# Designing a minibinder against ribosomal protein eL31

The target is large ribosomal subunit protein eL31, from Boreoeutheria.

Target sequence: MAPAKKDGEKKGRSAINKVVTREYTINIHKRIHGVGFKKRAPRALKEIRKSAMKEMGTPDVHIDTRLNKAVWAKGIRNVPYRIRVRLSRKRNEDEDSPNKLYTLVTYVPVTTFKNLQTVNVDEN

Starting design, a 65-residue minibinder: GYTWQDKAADVIDVVIEEAENGEYEDALFILKLFYDFAAWKYADKPGIEEVLQILADLYDYIAQQ

Here is the predicted structure of the unmutated complex.
């Protein structure tokens, strides 16, 4: 019984000392319902950040370049209905940072969203 | 149509509205992401350097609040 990435520590504490990665699908359309046309892309980005904070437990969230491009690609009003993202919890290398951990949100290109579920992806 | 300058103006309006509502962190978050996108997408458009400077000046202003 060897949990992945464990060196004798409990699972609950290991999240601080290691990178944890998850993939899941954000329903953008649901989150921007009723939002004015000029505010849809900005709202989508804020909802992505909020979702990442909730899923990974870090207040510091960085949006990867590919994801940013995907949200803005069709203008401020035409955002993707759904996006598949990969959330990776990472350690801040800056010792002066007020947050020891941050979450990187990256874009996962998919051809379909059917049967996609939230998965934990362990990295070496 | 809806030009890239129209998009930039709309984003600036949203950012200013966020800042006027005291939502400085949200304003800076959106502004930075749009700056990076615009610098890449519109790199060869006439006037892009002026727009990027406007965005950068706005960022510095809000960051001091």
């Amino acid at each position: 019984m060897a949990p992945a990435k464990k060196d004798g520590e409990k699972k609950g504490r290991s999240a601080i000392n290691k990178v944890v990665t998850r993939e899941y699908t954000i329903n953008i359309h649901k989150r921007i319902h009723g939002v004015g046309f000029k505010k849809r892309a900005p709202r989508a980005l804020k909802e992505i950040r909020k979702s990442a904070m909730k899923e990974m437990g870090t207040p510091d969230v960085h949006i990867d370049t590919r994801l940013n491009k995907a949200v803005w690609a069709k203008g401020i009003r035409n955002v993707p209905y759904r996006i598949r993202v990969r959330l990776s919890r990472k350690r801040n290398e800056d010792e002066d940072s007020p947050n020891k951990l941050y979450t990187l949100v990256t874009y996962v290109p998919v051809t379909t969203f059917k049967n996609l579920q939230t998965v934990n992806v362990d990295e070496n | 149509g809806y030009t890239w300058q129209d998009k930039a103006a709309d984003v600036i309006d949203v950012v200013i509205e966020e800042a006027e509502n005291g939502e400085y962190e949200d304003a800076l978050f959106i502004l930075k992401l749009f700056y990076d996108f615009a610098a890449w997408k519109y790199a060869d458009k006439p006037g892009i350097e002026e727009v990027l400077q406007i965005l950068a000046d706005l960022y510095d202003y809000i960051a001091q609040q």

All structures and binding outcomes here come from computational prediction, not measurement.

## Helix 2 and the target's hydrophobic surface

Trial 1 makes two substitutions in the binder's helix 2, Phe34→Leu and Phe37→Trp. Both original rings rest on target Trp72, and Phe37 also meets target Lys69. Predicted affinity is lower, so the starting design stays. The new side chains keep the same partners, and binder Asp10 gains target Ile76, so the contacts alone do not explain the loss.

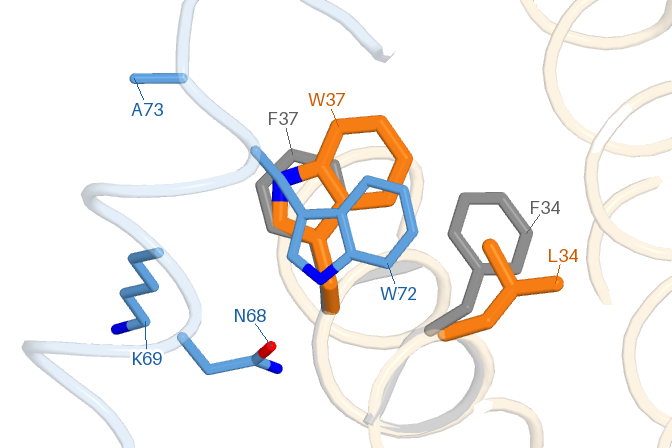
Phe34→Leu and Phe37→Trp near target Lys69 and Trp72, with old side chains in gray, new ones in orange and target residues in blue. The close-ups each come from a single predicted structure, whose polar contacts are dashed; the description keeps to bonds found in a majority of the models.

Trial 2 tries Leu33→Ile. The leucine lies against target Leu45, Ile63 and Asn68, with a backbone hydrogen bond to Asn68. The result is a large predicted loss, and the variant cannot be placed reliably on the target. Isoleucine is equally hydrophobic but branches closer to the backbone, which suggests that shape matters at this site.

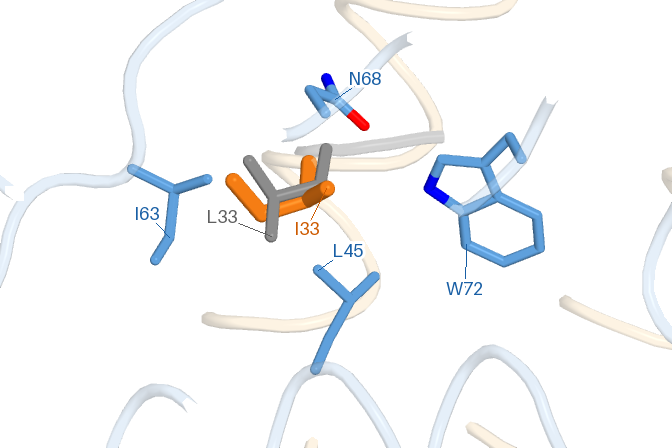
Leu33→Ile with target Leu45, Ile63, Asn68 and Trp72.

Trial 3 pairs Leu33→Ala, at the same site, with Asp36→Phe, whose aspartate only grazes target Asn68. Predicted binding is sharply reduced. Ala33 keeps Leu45 and the backbone hydrogen bond but no longer reaches Ile63, while Phe36 finds no stable partner. The small alanine probably leaves hydrophobic surface uncovered, though either substitution could contribute.

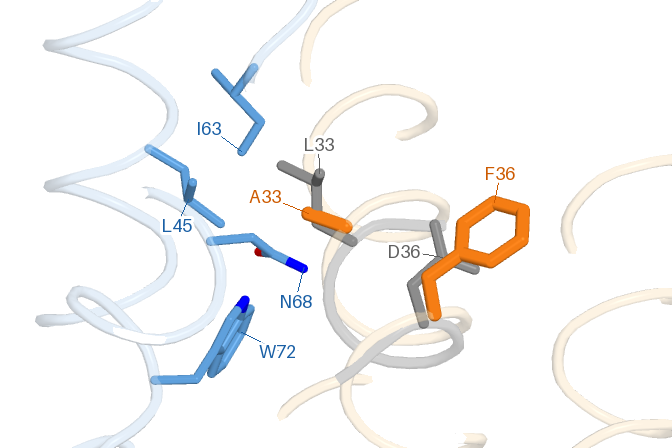
Leu33→Ala and Asp36→Phe with target Leu45, Ile63, Asn68 and Trp72.

In trial 4, the substitutions are Phe29→Ile and Trp40→Asp. Phe29 spans target Leu45, Lys46, Arg49 and Ile63, and Trp40 leans on target Lys69. This design is predicted to bind much worse, and its position on the target is uncertain. Removing two aromatic side chains plausibly costs too much packing, but their shares cannot be separated.

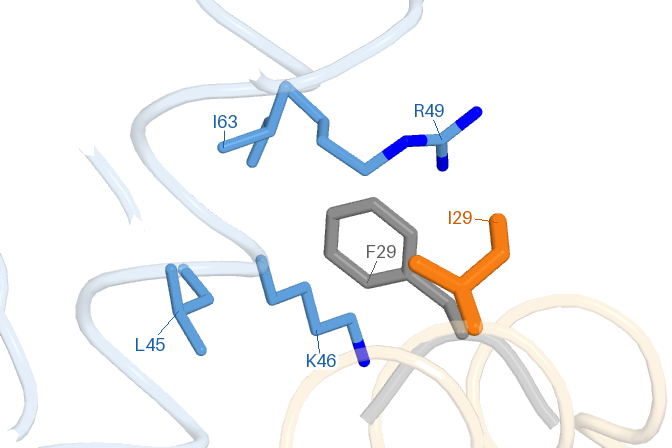
Phe29→Ile with target Leu45, Lys46, Arg49 and Ile63.

Trial 5 introduces Phe34→Tyr, at a ring that sits against target Trp72. Predicted binding is improved, and this becomes the best design so far, with Tyr34 carried forward. The tyrosine still contacts Trp72. It preserves the aromatic ring and adds a hydroxyl that may suit a partly exposed position, although it shows no new hydrogen bond to the target that would explain the gain.

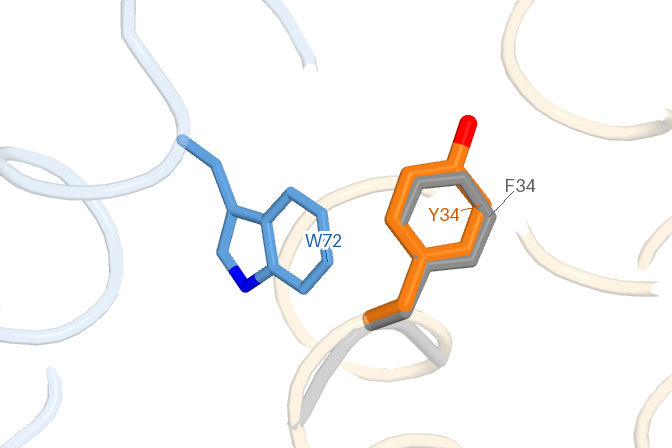
Phe34→Tyr beside target Trp72.

## Where the two helices meet the target's basic side chains

Trial 6 combines Asp10→Pro in helix 1 with Phe29→His. Asp10 rests against target Lys38 and forms a salt bridge with it, while Phe29 covers target Leu45 and its neighbors. The pair is computed to be unfavorable and is dropped. Pro10 touches Lys38 and Ile76 but cannot form the bridge, and proline tends to disturb helices. His29 retains only Arg49 and Ile63, and binder Ile30 loses Leu45 and Lys46. Both charge pairing and packing may suffer.

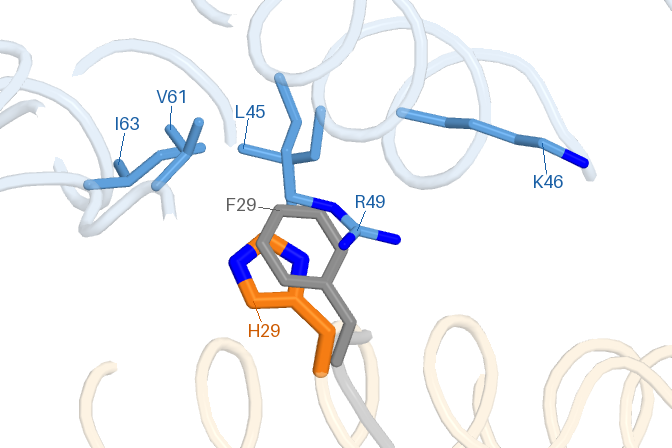
Phe29→His with target Leu45, Lys46, Arg49, Val61 and Ile63.

Trial 7 makes Asp10→Glu and Leu33→Gln, changing the partner of target Lys38 and the residue lying over target Leu45 and Ile63. Predicted affinity is lower than for the best design so far. Glu10 leaves Lys38, touching target Ile76 and pairing with target Arg77 instead. Gln33 still reaches Leu45 and Ile63 and keeps the backbone hydrogen bond. Placing its polar amide against hydrophobic side chains may be costly, but the relocated salt bridge could matter too.

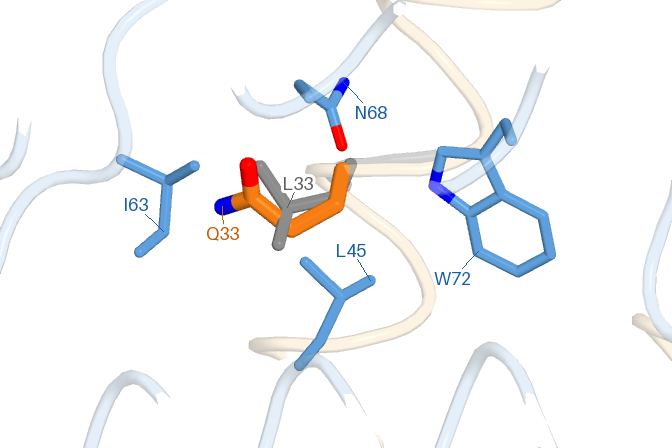
Leu33→Gln with target Leu45, Ile63, Asn68 and Trp72.

Trial 8 brings together Glu17→Pro and Leu33→Arg. The glutamate forms a salt bridge with target Lys39, and the leucine occupies the site by target Leu45, Ile63 and Asn68. A large predicted loss follows, with no dependable binding arrangement. Proline could distort helix 1, and arginine brings a bulky positive group to a largely hydrophobic site on a basic protein. Either might be enough.

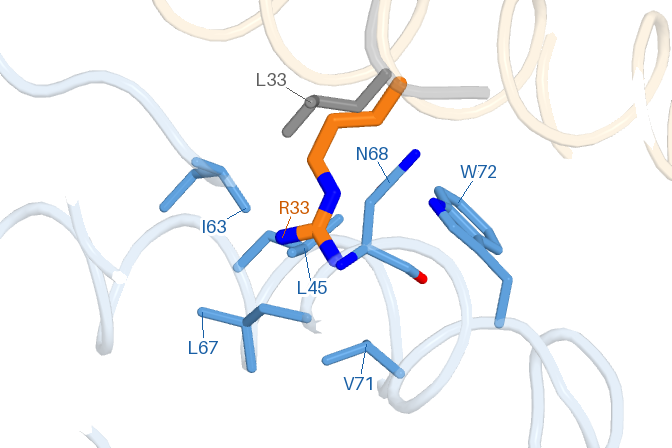
Leu33→Arg, overlaid on the earlier design's pose, with target Leu45, Ile63, Leu67, Asn68, Val71 and Trp72.

Trial 9 tests Asp26→Ala with Leu33→Asn. In the best design so far, Asp26 touches target Lys46 and pairs with target Arg49, while Leu33 covers target Leu45 and Ile63. The variant is predicted to bind far worse. Ala26 stays by Lys46 without a salt bridge, Asn33 loses Leu45, and binder Phe29 and Ile30 also give up contacts. The backbone hydrogen bond to target Asn68 survives again, so it seems insufficient to make up for such losses.

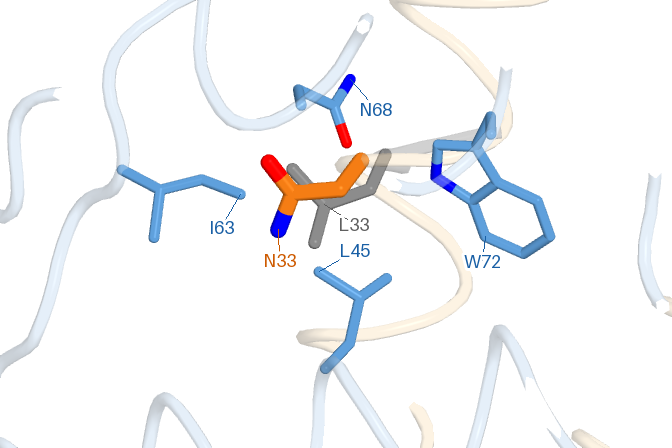
Leu33→Asn with target Leu45, Ile63, Asn68 and Trp72.

Trial 10 applies Glu17→Phe and Phe37→Ala. Glu17 is the charge partner of target Lys39, and Phe37 lies across target Lys69 and Trp72. Predicted binding is greatly reduced. Phe17 merely brushes Lys39, Ala37 keeps only Trp72, and binder Ile30 loses Trp72. Binder Lys41 gains hydrogen bonds to the backbone of target Trp72 and Ala73, but these apparently do not compensate for the missing salt bridge and ring.

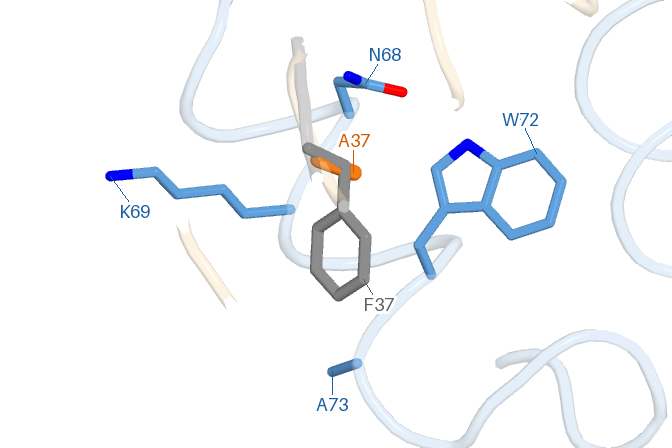
Phe37→Ala with target Asn68, Lys69, Trp72 and Ala73.

Trial 11 consists of Val14→Ala and Asp26→Glu. The valine contacts target Pro42, and the aspartate sits by target Lys46 and Arg49. Predicted affinity is much lower. Both new residues keep those partners, and binder Glu25 adds a bridge to Arg49. However, binder Phe29 loses Lys46, and Ile30 loses Leu45 and Lys46. A longer acid or a smaller residue at position 14 may shift the helices enough to loosen the central packing.

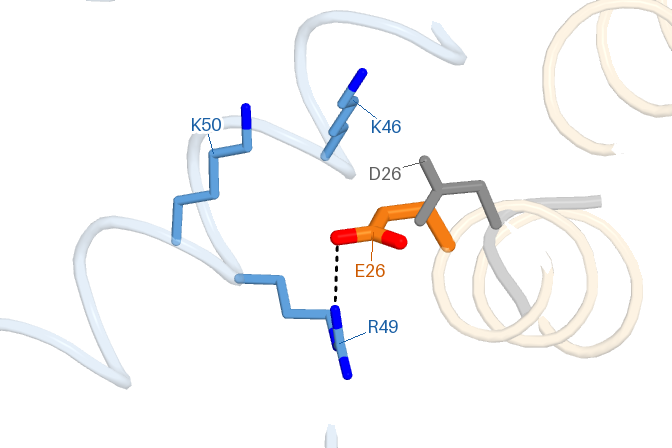
Asp26→Glu with target Lys46, Arg49 and Lys50.

Trial 12 makes Tyr2→Phe and Phe29→Met. Tyr2, in a loop, just skims target Ile76, whereas Phe29 meets target Leu45, Lys46, Arg49 and Ile63. The combination is computed to be unfavorable. Phe2 remains marginal, now near target Arg77. Met29 misses Ile63, and binder Ile30 loses Leu45 and Trp72. A flexible chain may fill this space less well than a flat ring, though the trial does not isolate it.

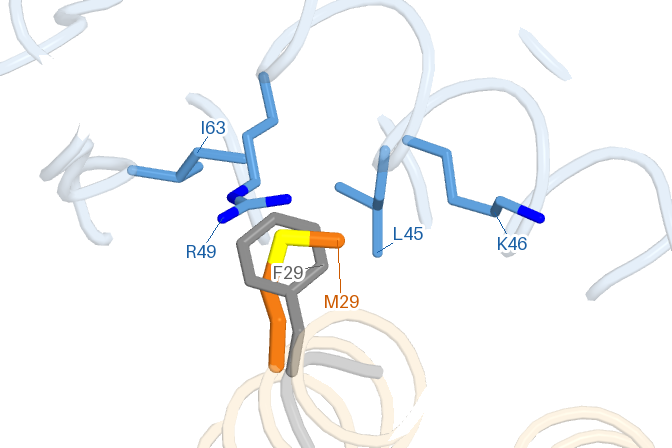
Phe29→Met with target Leu45, Lys46, Arg49 and Ile63.

## The rim of the interface and the neighboring rings

Trial 13 changes helix 1 with Gln5→Glu and Lys7→Glu. Gln5 has no persistent target contact, and Lys7 rests against target Gly75. The outcome is a large predicted gain, and both glutamates join Tyr34 in the best design so far. Glu5 still has no regular partner, and Glu7 only brushes target Gly75 and Ile76, so direct contacts do not explain it. A more negative binder probably suits this lysine- and arginine-rich target at longer range, and acids near a helix's N-terminus can also stabilize it. Neither substitution can be credited alone.

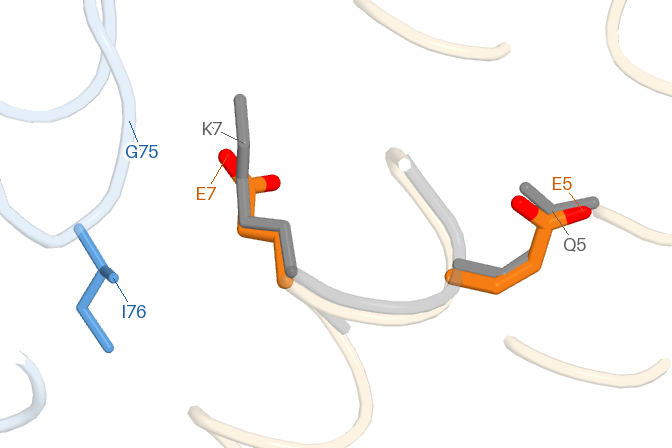
Gln5→Glu and Lys7→Glu with target Gly75 and Ile76.

Trial 14 tries Asp26→Lys, at the residue that touches target Lys46 and bridges to target Arg49. Predicted affinity is far lower. Lys26 stays against Lys46, but the salt bridge is gone, and binder Phe37 loses target Lys69 and Ala73. The likely cause is that a positive charge now faces positive charges where an acid once complemented them.

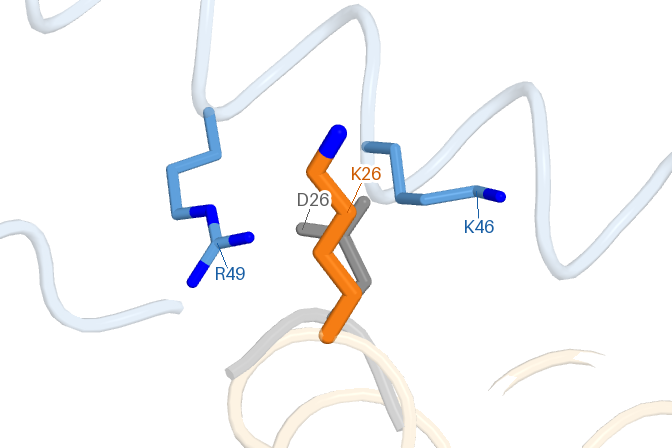
Asp26→Lys with target Lys46 and Arg49.

Trial 15 pairs Phe29→Tyr with Tyr34→Leu, changing the ring over target Leu45 and Ile63 and the ring on target Trp72. This design is predicted to bind much worse than the best design so far. Tyr29 keeps its partners and adds a hydrogen bond to the backbone of Leu45, but Leu34 hardly reaches Trp72. Weaker packing there is a plausible cause, consistent with trial 1, although the hydroxyl at position 29 could carry its own cost.

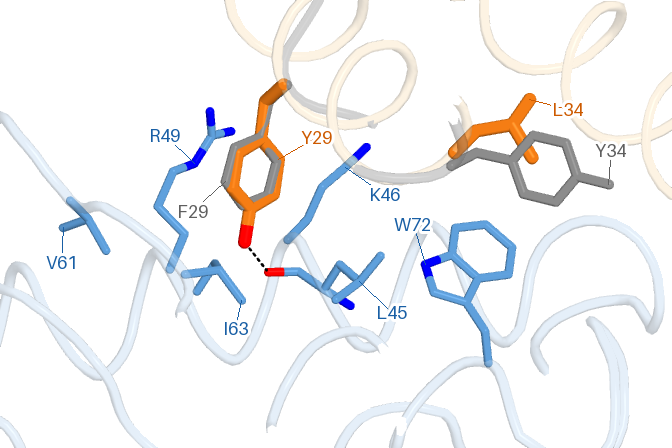
Phe29→Tyr and Tyr34→Leu with target Leu45, Lys46, Arg49, Val61, Ile63 and Trp72.

Trial 16 makes Glu18→Asp, shortening the side chain that forms a salt bridge with target Lys46. Predicted binding is essentially unchanged, and Glu18 is retained. Asp18 makes the same bridge, perhaps because the flexible lysine can adjust to either length.

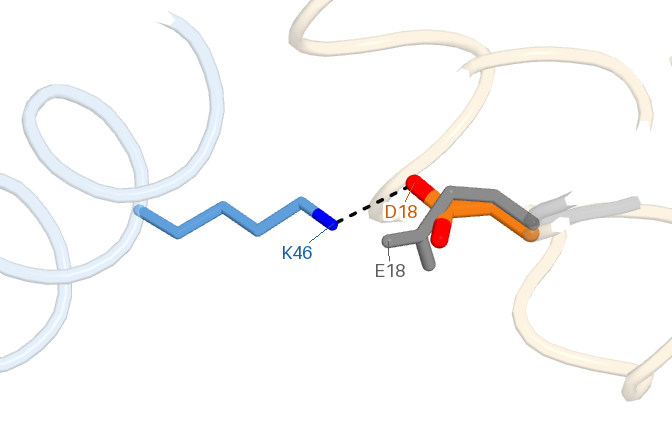
Glu18→Asp beside target Lys46.

Trial 17 combines Glu25→Asn with Tyr34→Met. Glu25 lightly touches target Arg49, and Tyr34 lies on target Trp72. Predicted binding is strongly reduced. The new residues keep those contacts, and binder Glu7 gains a hydrogen bond to the backbone of target Ile76, while binder Val14 loses target Lys38. The contacts offer little explanation, but giving up a negative charge and an aromatic ring could each hurt.

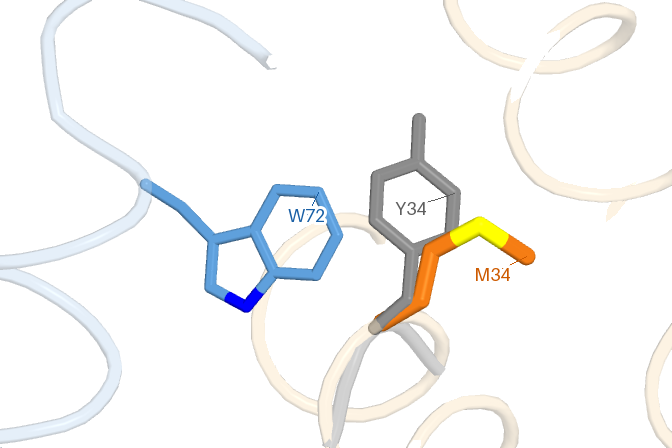
Tyr34→Met beside target Trp72.

## The whole interface

The overall best design comes from trial 13 and carries Gln5→Glu, Lys7→Glu and Phe34→Tyr. Its predicted affinity is much higher than that of the starting design, and its interface is modelled with confidence.

Final sequence: GYTWEDEAADVIDVVIEEAENGEYEDALFILKLYYDFAAWKYADKPGIEEVLQILADLYDYIAQQ

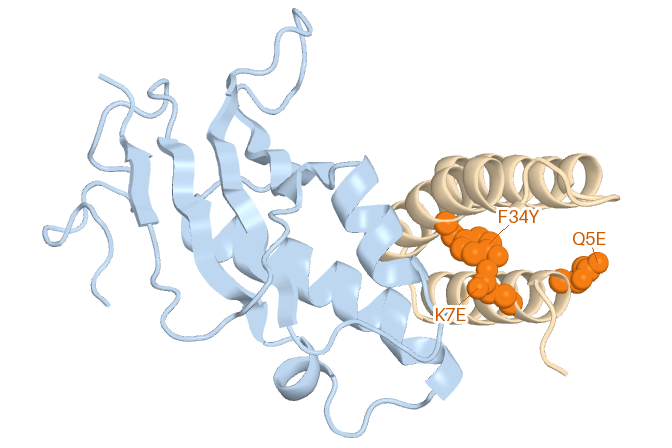
The final complex, with the target in pale blue, the binder in pale orange and the side chains that differ from the start as orange spheres.

The predictions favor a closely fitted hydrophobic center on helix 2. Binder Phe29, Ile30 and Leu33 together cover target Pro42, Leu45, Ile63 and the nonpolar stretches of Lys46 and Arg49. Position 33 appears to need leucine's shape, since even isoleucine brings a large predicted loss. Phenylalanine is favored at 29, although its alternatives all come with a second substitution.

Around target Trp72 and Lys69, the predictions favor aromatic side chains: tyrosine over phenylalanine at binder position 34, with Phe37 and Trp40 kept. Binder Val11 and Val14 add nonpolar contacts from helix 1.

At the rim, acids are favored. Binder Asp10, Glu17, Glu18 and Asp26 pair with target Lys38, Lys39, Lys46 and Arg49, respectively. Either acid serves at 18, and glutamates at 5 and 7 together bring a large predicted gain with little direct contact.

The predictions argue against a positive charge at 26 and, less directly, against helical prolines, small or polar residues in the center, and trading rings for aliphatic chains. Nor do they reliably reward an extra hydrogen bond or salt bridge when the existing packing loosens.